# Mutating a minibinder against a bacterial pyridoxamine 5'-phosphate oxidase domain protein

The target was a bacterial pyridoxamine 5'-phosphate oxidase N-terminal domain-containing protein.

Target sequence: MDKEIQNKTSRLINETRVMTLAVSDKDIPWSSPVYFVFNDNGFYFFSNENSRHIQYAKDQKNISASIFQDADRMDEIFGFQMSGKLEKVSKKTRYLVIVKKYVAKFNFLEKIFGPQIVKNKRFFLEKFKSQLYCFHPDKIFLSDNSKATGKRSQINLNNIT

Starting binder sequence: MDVDEQDLLAALVALGDRGGIKNPAEFRQFIMDAVDKLARGEKTPEQVLDDFFDYAERQARRQ

Modelled complex:
Amino acid sequence: MDKEIQNKTSRLINETRVMTLAVSDKDIPWSSPVYFVFNDNGFYFFSNENSRHIQYAKDQKNISASIFQDADRMDEIFGFQMSGKLEKVSKKTRYLVIVKKYVAKFNFLEKIFGPQIVKNKRFFLEKFKSQLYCFHPDKIFLSDNSKATGKRSQINLNNIT
Amino acid sequence: MDVDEQDLLAALVALGDRGGIKNPAEFRQFIMDAVDKLARGEKTPEQVLDDFFDYAERQARRQ
Repeated sequence: MDKEIQNKTSRLINETRVMTLAVSDKDIPWSSPVYFVFNDNGFYFFSNENSRHIQYAKDQKNISASIFQDADRMDEIFGFQMSGKLEKVSKKTRYLVIVKKYVAKFNFLEKIFGPQIVKNKRFFLEKFKSQLYCFHPDKIFLSDNSKATGKRSQINLNNIT
Repeated sequence: MDVDEQDLLAALVALGDRGGIKNPAEFRQFIMDAVDKLARGEKTPEQVLDDFFDYAERQARRQ
């Protein structure tokens, strides 16, 4: 992979925060934005297991996803169109690495719910129940309109940390 | 109570995303430190949850 393209893809992954998942329930499509961090060929995000994108995806063998930078002009379009699989993450070492990457990448909100949010430990854990998921791409197609090739190229992210 | 490590960490992250803490940068550091202590076996998930409730109480008293 060209050094310039490698640098641009690394910047895209580090600078974009939203990945759009495309899932379906039989013939009913659904798309959902998720906040992601990249690690070792995986796109990780937190979701409630009852969310529509998780419920639709859980019986699917394959789903798709996209990541694009914001662009004012057609020649600035740069991003990924991907197909792959969704995993619920359970391995401790991956989980801990991802939590650190996530909190380093995203700004927490200062808005306070007040003391009643932390009434007791059981209430807290149920109120804020969430799970970690990973989208594992099998195929990644790069769209880069700056090169004037007019064609998407299949890439891999093996060298991106 | 038995506290699942992943449920705990996901709940702390969800709280941060939803705006439950006065000082976001300090809370980020709390989570970073908690991950390190869990990884080294220096604390259990139950002990980290205890630490969080102590932290939250201190935050509530700071006006």

All structures and binding effects described here were predicted by computation, and none was measured.

## Arginine 18 to methionine, valine 35 to methionine

Mutating the binder's arginine 18 and valine 35 to methionine gave a design that scored far below its parent, the best design so far (here, the starting binder). No reliable binding position emerged. In the parent's first helix, Arg18 hydrogen-bonded to the backbone of target Lys127 and lay against Phe128. In its second, Val35 sat among target Leu96, Val99 and Lys100. Methionine may have been too long for that site, but the two effects could not be separated.

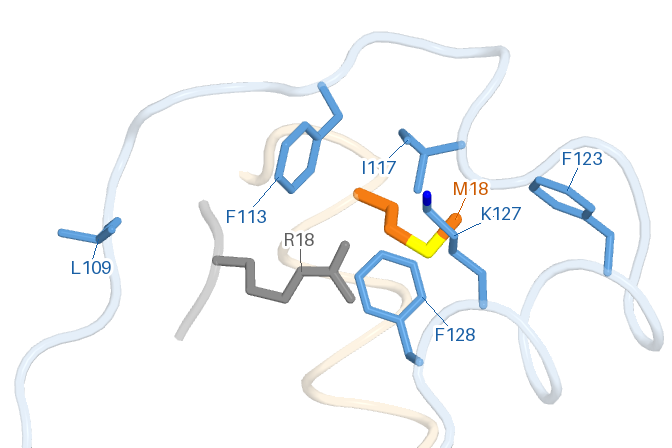
Arginine 18 to methionine, overlaid on the parent's pose near target Lys127 and Phe128, with the old side chain gray, the new one orange and target residues blue. Only one of the repeated predictions is pictured each time, with dashes for its possible hydrogen bonds; the description keeps to bonds found in a majority of the models.

## Isoleucine 31 to leucine, valine 35 to leucine

With isoleucine 31 and valine 35 both changed to leucine, the modelled interface deteriorated sharply, and the binder's placement became uncertain. Its Ile31 had rested on target Val103 and Phe108, one helical turn from binder Val35. Both mutations preserved hydrophobicity, which suggested that side-chain shape mattered at one or both sites.

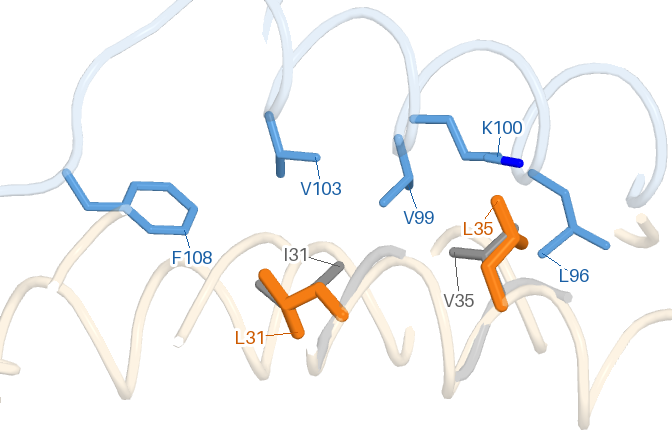
Valine 35 to leucine and isoleucine 31 to leucine, on the parent's pose beside target Leu96, Val99, Val103 and Phe108.

## Valine 13 to isoleucine

Valine 13 to isoleucine came out about level in the prediction and was not kept. The larger first-helix side chain still met target Phe46 and Tyr102 and also reached Val99 and Val103, while binder Glu5 stopped packing against target Lys92. This hydrophobic site apparently had room for an extra carbon without rewarding it.

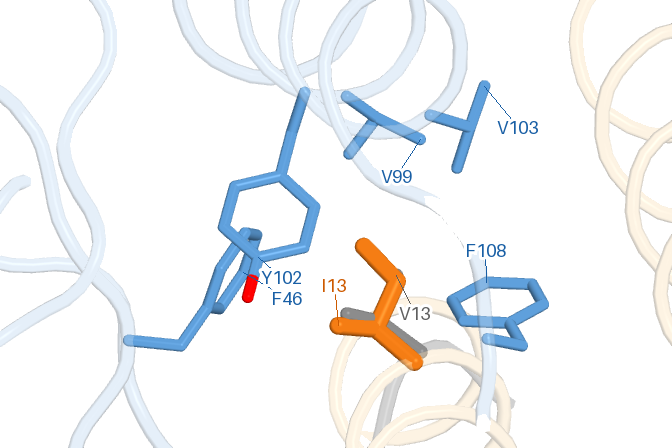
Valine 13 to isoleucine among target Phe46, Val99, Tyr102 and Val103.

## Glutamine 6 to leucine, aspartate 50 to tryptophan

Pairing glutamine 6 to leucine with aspartate 50 to tryptophan put the design far behind in the prediction, with no dependable pose. Binder Gln6 had hydrogen-bonded to the backbone of target Ser90, and Asp50, in the binder's third helix, had formed a salt bridge with target Lys121. Neither replacement could reproduce those polar interactions, though their individual costs were unknown.

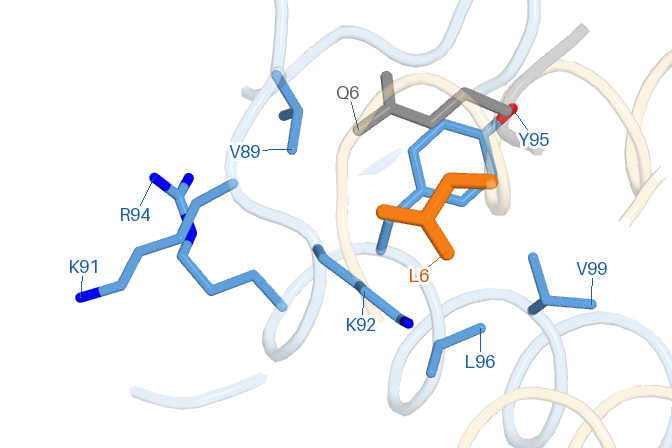
Glutamine 6 to leucine, superimposed on the parent's pose near target Lys92 and Tyr95.

## Alanine 11 to tyrosine, arginine 18 to lysine, arginine 28 to glutamine, phenylalanine 52 to tyrosine

This design combined alanine 11 to tyrosine, arginine 18 to lysine, arginine 28 to glutamine and phenylalanine 52 to tyrosine. It scored far below the parent and could not be placed with confidence. Binder Ala11 and Phe52 had both adjoined target Phe124, so the tyrosines may have brought unwelcome bulk or hydroxyl groups. The arginines had also been engaged, Arg18 bonding to target Lys127 and Arg28 to target Val103, Phe106 and Asn107. No single cause stood out.

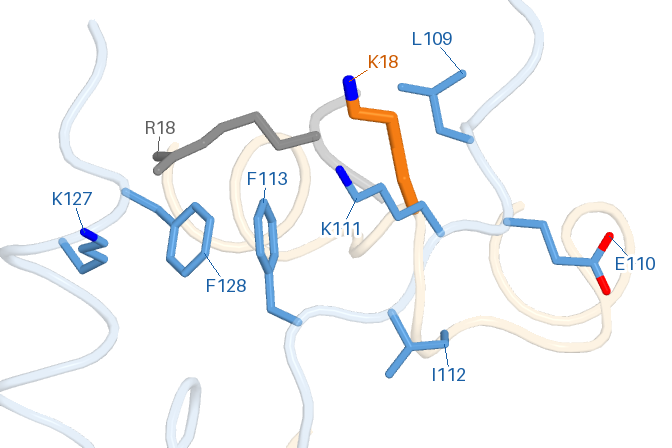
Arginine 18 to lysine, laid over the parent's pose by target Lys127 and Phe128.

## Arginine 18 to alanine, leucine 49 to valine

The modelled interface deteriorated greatly after mutation of arginine 18 to alanine and leucine 49 to valine, leaving no convincing pose. Both side chains became shorter. Binder Leu49 had reached from the third helix to target Lys121 and Phe124, and valine may have fallen short, although the loss of Arg18 confounded that reading.

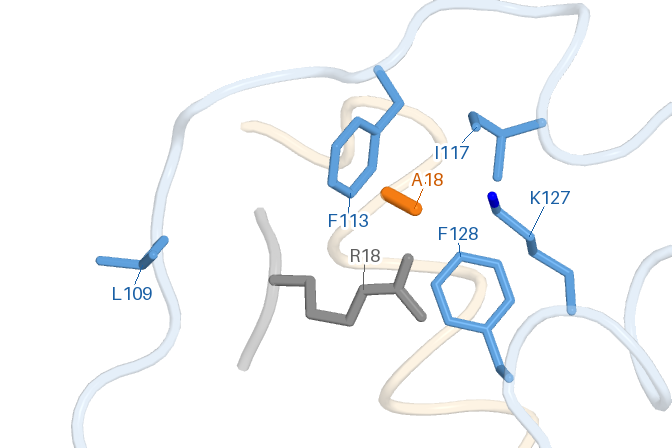
Arginine 18 to alanine, on the parent's pose near target Lys127 and Phe128.

## Leucine 12 to isoleucine, leucine 15 to phenylalanine

With leucine 12 changed to isoleucine and leucine 15 to phenylalanine, the modelled interface improved, and this design became the parent. In the first helix, Ile12 stayed against target Phe124, while Phe15 kept target Phe124 and Phe128 and added Pro115. An aromatic ring plausibly suited this phenylalanine-rich patch, but neither mutation was tested alone. Elsewhere, the backbone of binder loop residue Ile21 gained hydrogen bonds to the backbones of target Leu109 and Lys111, while binder Lys22 lost touch with target Ile112.

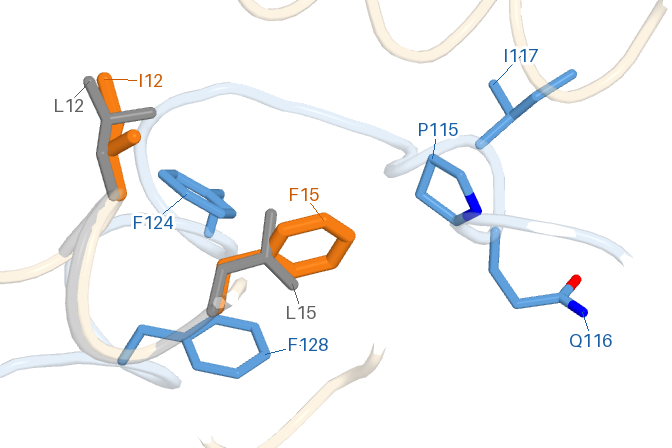
Leucine 15 to phenylalanine and leucine 12 to isoleucine beside target Pro115, Phe124 and Phe128.

## Isoleucine 31 to leucine, glutamine 59 to leucine

Isoleucine 31 to leucine, together with glutamine 59 to leucine, scored far below the new parent. Binder Leu31 kept target Val103 but lost Phe108. In the third helix, Gln59 had leaned on target Pro115, whereas Leu59 found no consistent partner. Both designs containing Leu31 had thus fared badly, hinting that isoleucine's branching fitted better, though each carried another mutation.

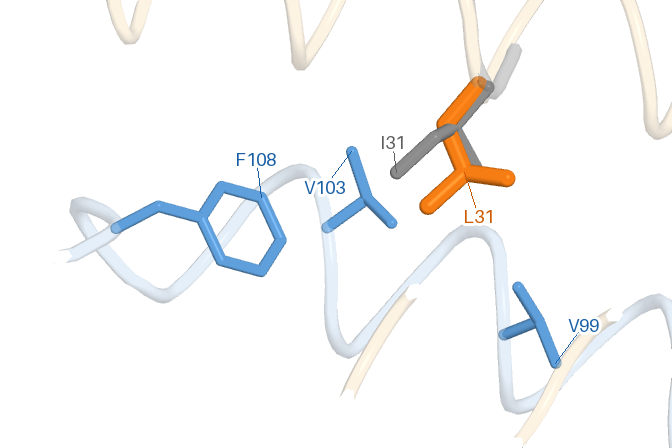
Isoleucine 31 to leucine next to target Val99, Val103 and Phe108.

## Glutamine 6 to lysine

Changing glutamine 6 to lysine left the design behind in the prediction. Near the start of the first helix, Lys6 still touched target Ser90 and Tyr95, but the hydrogen bonds to them disappeared. Lysine also brought a positive charge toward target Lys91 and Lys92, so repulsion may have contributed.

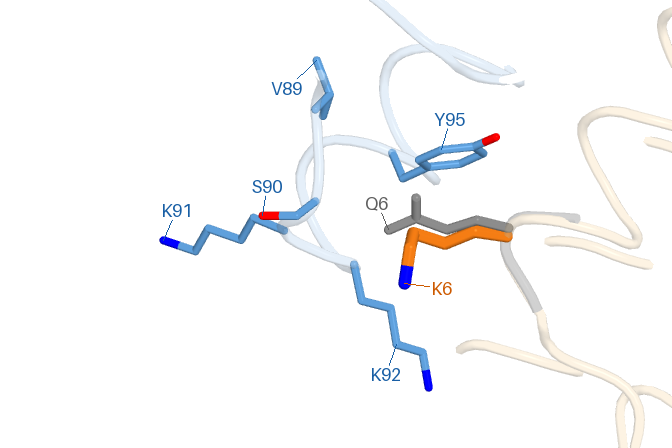
Glutamine 6 to lysine near target Ser90, Lys91, Lys92 and Tyr95.

## Phenylalanine 15 to isoleucine, aspartate 50 to lysine

A design carrying phenylalanine 15 to isoleucine and aspartate 50 to lysine scored far below the parent, and its pose was unresolved. The first mutation removed the ring that had met target Pro115, Phe124 and Phe128. The second reversed the charge facing target Lys121. Either could have accounted for the decline.

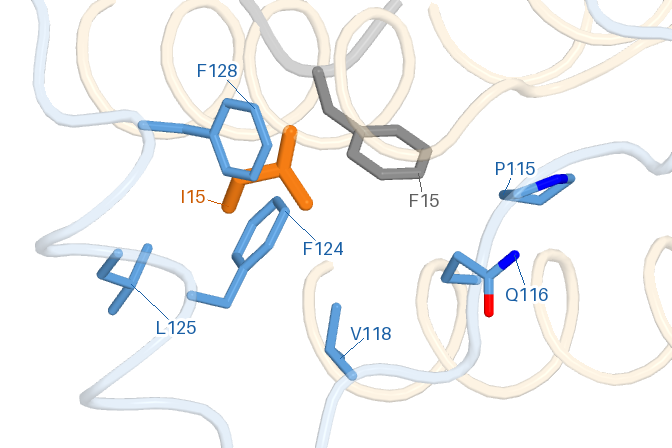
Phenylalanine 15 to isoleucine, overlaid on the parent's pose by target Pro115, Phe124 and Phe128.

## Aspartate 7 to tryptophan, leucine 9 to phenylalanine, alanine 11 to phenylalanine, alanine 56 to tyrosine

Aspartate 7 to tryptophan, leucine 9 to phenylalanine, alanine 11 to phenylalanine and alanine 56 to tyrosine together came out far behind in the prediction. The binder adopted a different pose. Its Trp7 met target Tyr95 and Val99, among others, while its Phe9 lost those partners and made no lasting contact. Binder Phe11 extended to target Val103 and Phe108, and binder Tyr56 to target Phe113. The added bulk probably could not fit the original arrangement, and the new contacts did not compensate.

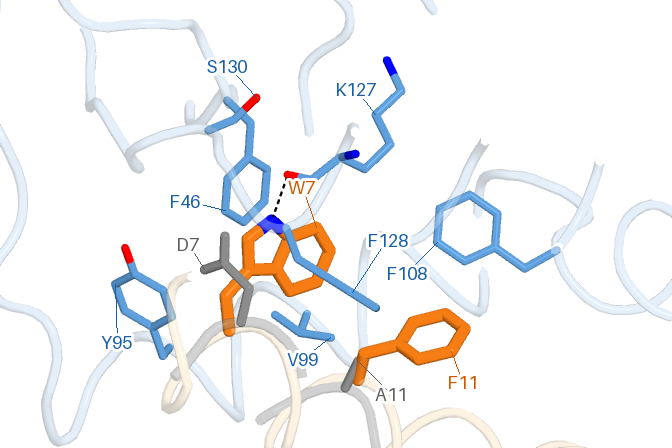
Alanine 11 to phenylalanine and aspartate 7 to tryptophan near target Phe46, Tyr95, Phe108 and Phe128, with the parent laid onto the new pose.

## Glutamate 5 to leucine, isoleucine 21 to alanine, aspartate 36 to tyrosine, phenylalanine 53 to glutamate

When glutamate 5 to leucine, isoleucine 21 to alanine, aspartate 36 to tyrosine and phenylalanine 53 to glutamate were combined, the modelled interface deteriorated severely. No trustworthy pose remained. The mutations removed the salt bridges from binder Glu5 and Asp36 to target Lys92 and Lys100, respectively. They also put a charge where binder Phe53 had covered target Val118 and Phe124, so several explanations were plausible.

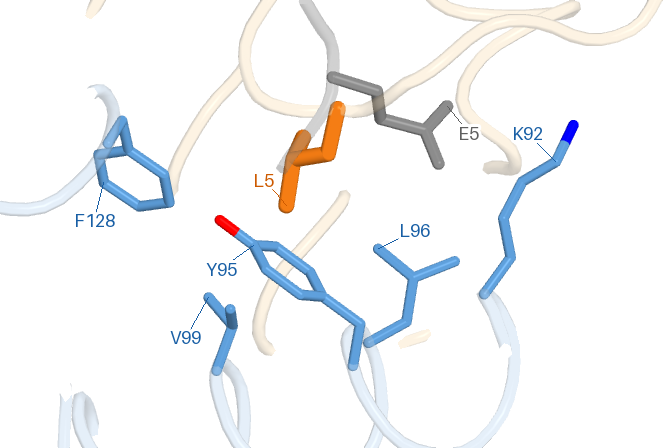
Glutamate 5 to leucine near target Lys92, Tyr95 and Leu96.

## Arginine 18 to phenylalanine

Arginine 18 to phenylalanine scored about the same as the parent, which was retained. Binder Arg18 had lain against target Phe128, whereas Phe18 only grazed target Leu109, and binder Pro24 regained target Phe108. Arginine therefore seemed dispensable in this parent, casting some suspicion on the mutations that had accompanied its earlier replacements.

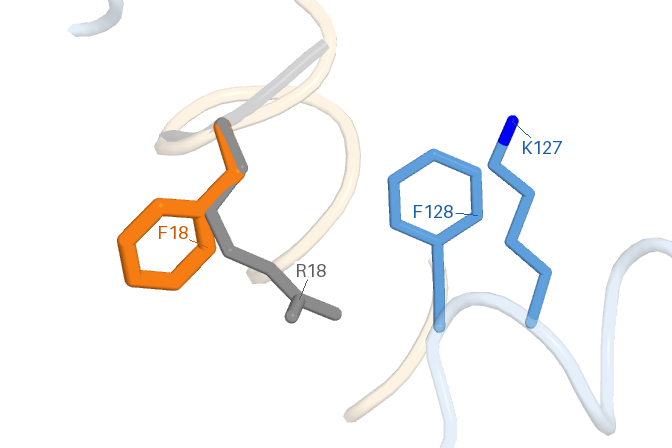
Arginine 18 to phenylalanine with target Lys127 and Phe128.

## Phenylalanine 53 to glutamate

On its own, phenylalanine 53 to glutamate fell far behind in the prediction, without a credible binding position. From the third helix, Phe53 had contacted target Val118, Asn120, Lys121 and Phe124. A carboxylate is costly to bury, and nearby Lys121 apparently could not make up for the lost ring. This mutation alone was enough to cause a decline like that of the combined design that had included it.

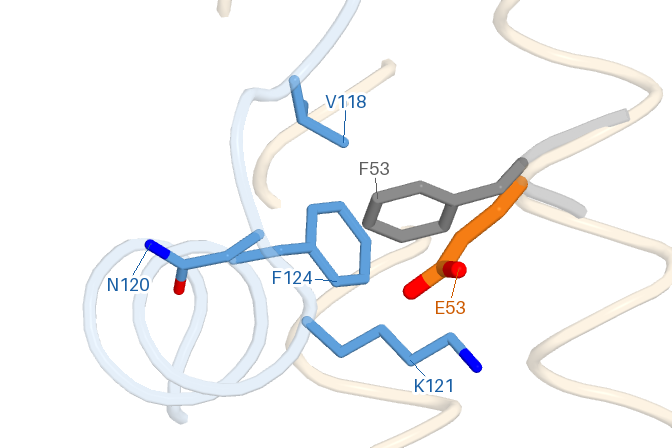
Phenylalanine 53 to glutamate, on the parent's pose among target Val118, Asn120, Lys121 and Phe124.

## Aspartate 17 to arginine

Aspartate 17 to arginine came out ahead in the prediction and was carried forward. Near the end of the first helix, Asp17 had touched target Tyr102 and Phe108 and hydrogen-bonded to the tyrosine. Arg17 gave up that bond but kept the packing, reached target Phe106 and bonded to the backbone of target Asn107. Arginine's length probably let it lie along the rings while offering its tip to a backbone carbonyl.

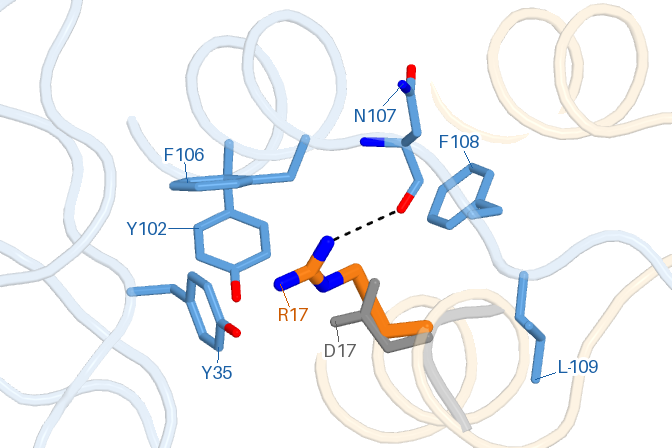
Aspartate 17 to arginine beside target Tyr102, Phe106, Asn107 and Phe108.

## Arginine 17 to glutamate

Mutating arginine 17 to glutamate produced a design that scored below the parent, so arginine stayed. Like aspartate, binder Glu17 hydrogen-bonded to target Tyr102 and touched Phe108, but missed Phe106 and Asn107. A carboxylate cannot donate a hydrogen bond, which supported the inference that this target loop preferred a long donor.

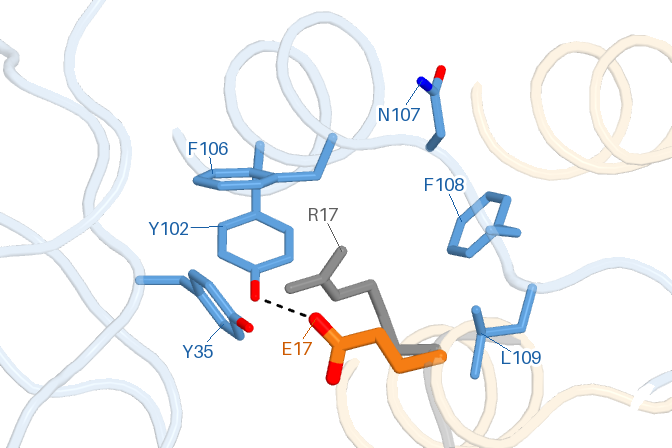
Arginine 17 to glutamate beside target Tyr102, Phe106, Asn107 and Phe108.

## Leucine 9 to phenylalanine

After leucine 9 to phenylalanine, the modelled interface deteriorated steeply. Binder Phe9 kept target Tyr95 and Val99 and added Leu96. Farther along the same helix, however, binder Arg17 lost target Phe106, Asn107 and Phe108. The larger ring may have shifted the helix, gaining local packing at the expense of interactions about two turns away.

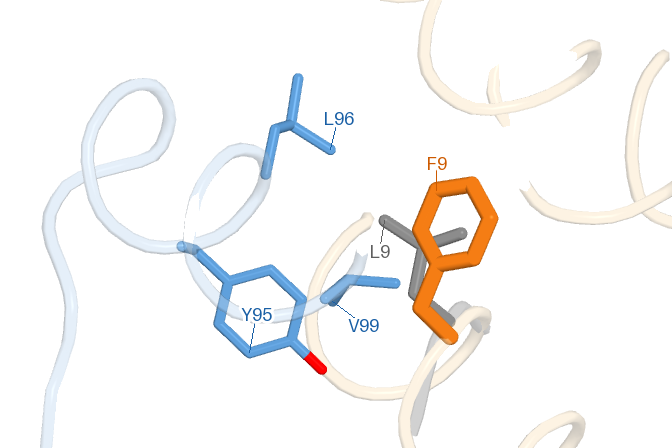
Leucine 9 to phenylalanine against target Tyr95, Leu96 and Val99.

## Glycine 16 to glutamate

Glycine 16 to glutamate scored far below the parent and yielded no well-defined pose. In the first helix, Gly16 had made a backbone-to-backbone hydrogen bond with target Leu109. Such a close approach probably left little room for a side chain, especially a charged one, although only glutamate was tried.

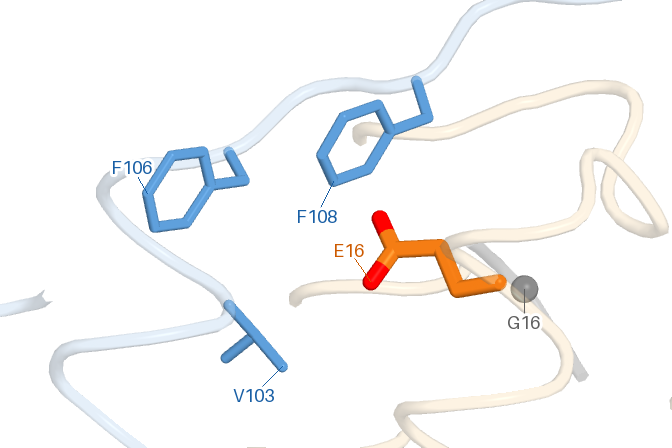
Glycine 16 to glutamate, superimposed on the parent's pose near target Val103, Phe106 and Phe108.

## Glutamine 6 to proline, aspartate 7 to glutamate, alanine 14 to methionine, isoleucine 21 to alanine

This design combined glutamine 6 to proline, aspartate 7 to glutamate, alanine 14 to methionine and isoleucine 21 to alanine. The modelled interface improved, and all four were kept.

Binder Pro6 rested on target Tyr95 without glutamine's hydrogen bonds, while binder Glu5 gained a bond to that tyrosine. Asp7 had only brushed target Leu125, but the longer Glu7 hydrogen-bonded to target Gln131. Where Ala14 had met only target Phe128, Met14 also reached target Phe46 and Tyr102, as might suit a flexible hydrophobic chain among rings. Binder Ala21 preserved the backbone bonds to target Leu109 and Lys111. No mutation could be credited individually.

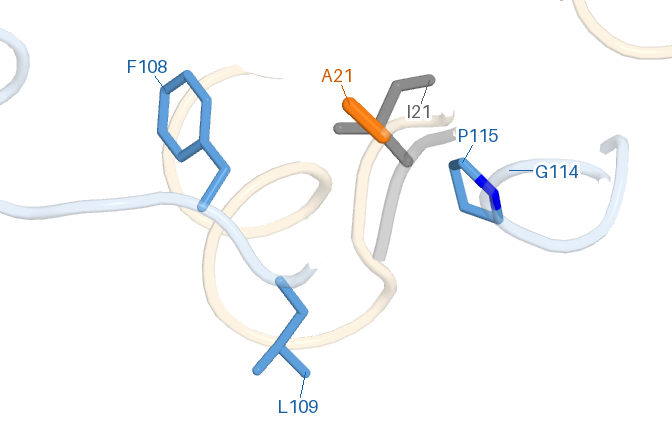
Isoleucine 21 to alanine near target Phe108, Leu109 and Pro115.

## The resulting binder and the target's preferences

That last design was the best overall and came out far ahead of the starting binder, with a confidently predicted interface. It differed from the start at Pro6, Glu7, Ile12, Met14, Phe15, Arg17 and Ala21.

Final binder sequence: MDVDEPELLAAIVMFGRRGGAKNPAEFRQFIMDAVDKLARGEKTPEQVLDDFFDYAERQARRQ

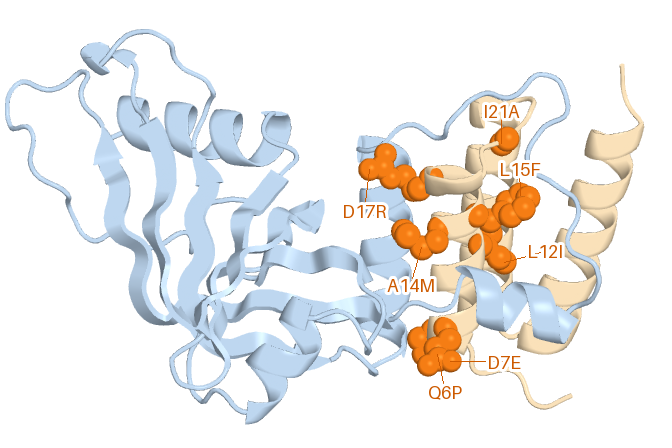
The whole final complex, with the target pale blue, the binder pale orange and side chains that differ from the start as orange spheres.

The predictions favored closely fitted hydrophobic side chains against the target's aromatic surface. Binder Ala11, Ile12, Phe15, Leu49, Phe52 and Phe53 gathered around target Phe124, with the clearest individual evidence for Phe53, while binder Met14 spanned target Phe46, Tyr102 and Phe128. The target helix bearing Tyr95, Val99 and Val103 was met by the binder's aliphatic Leu9, Val13, Ile31 and Val35, with isoleucine tolerated at position 13.

Among polar interactions, the predictions favored arginine over either acid at binder position 17. They retained the backbone pairing of binder Gly16 and Ala21 with the target loop around Leu109, as well as acids at binder positions 5, 36 and 50 opposite target Lys92, Lys100 and Lys121, although those salt bridges were never tested singly.

The changes to avoid, on these predictions, were glutamate at binder positions 16 and 53, phenylalanine at 9, lysine at 6, and several bulky additions at once. Extra local contact was no guarantee of a gain, particularly when it disturbed the binder's fit elsewhere.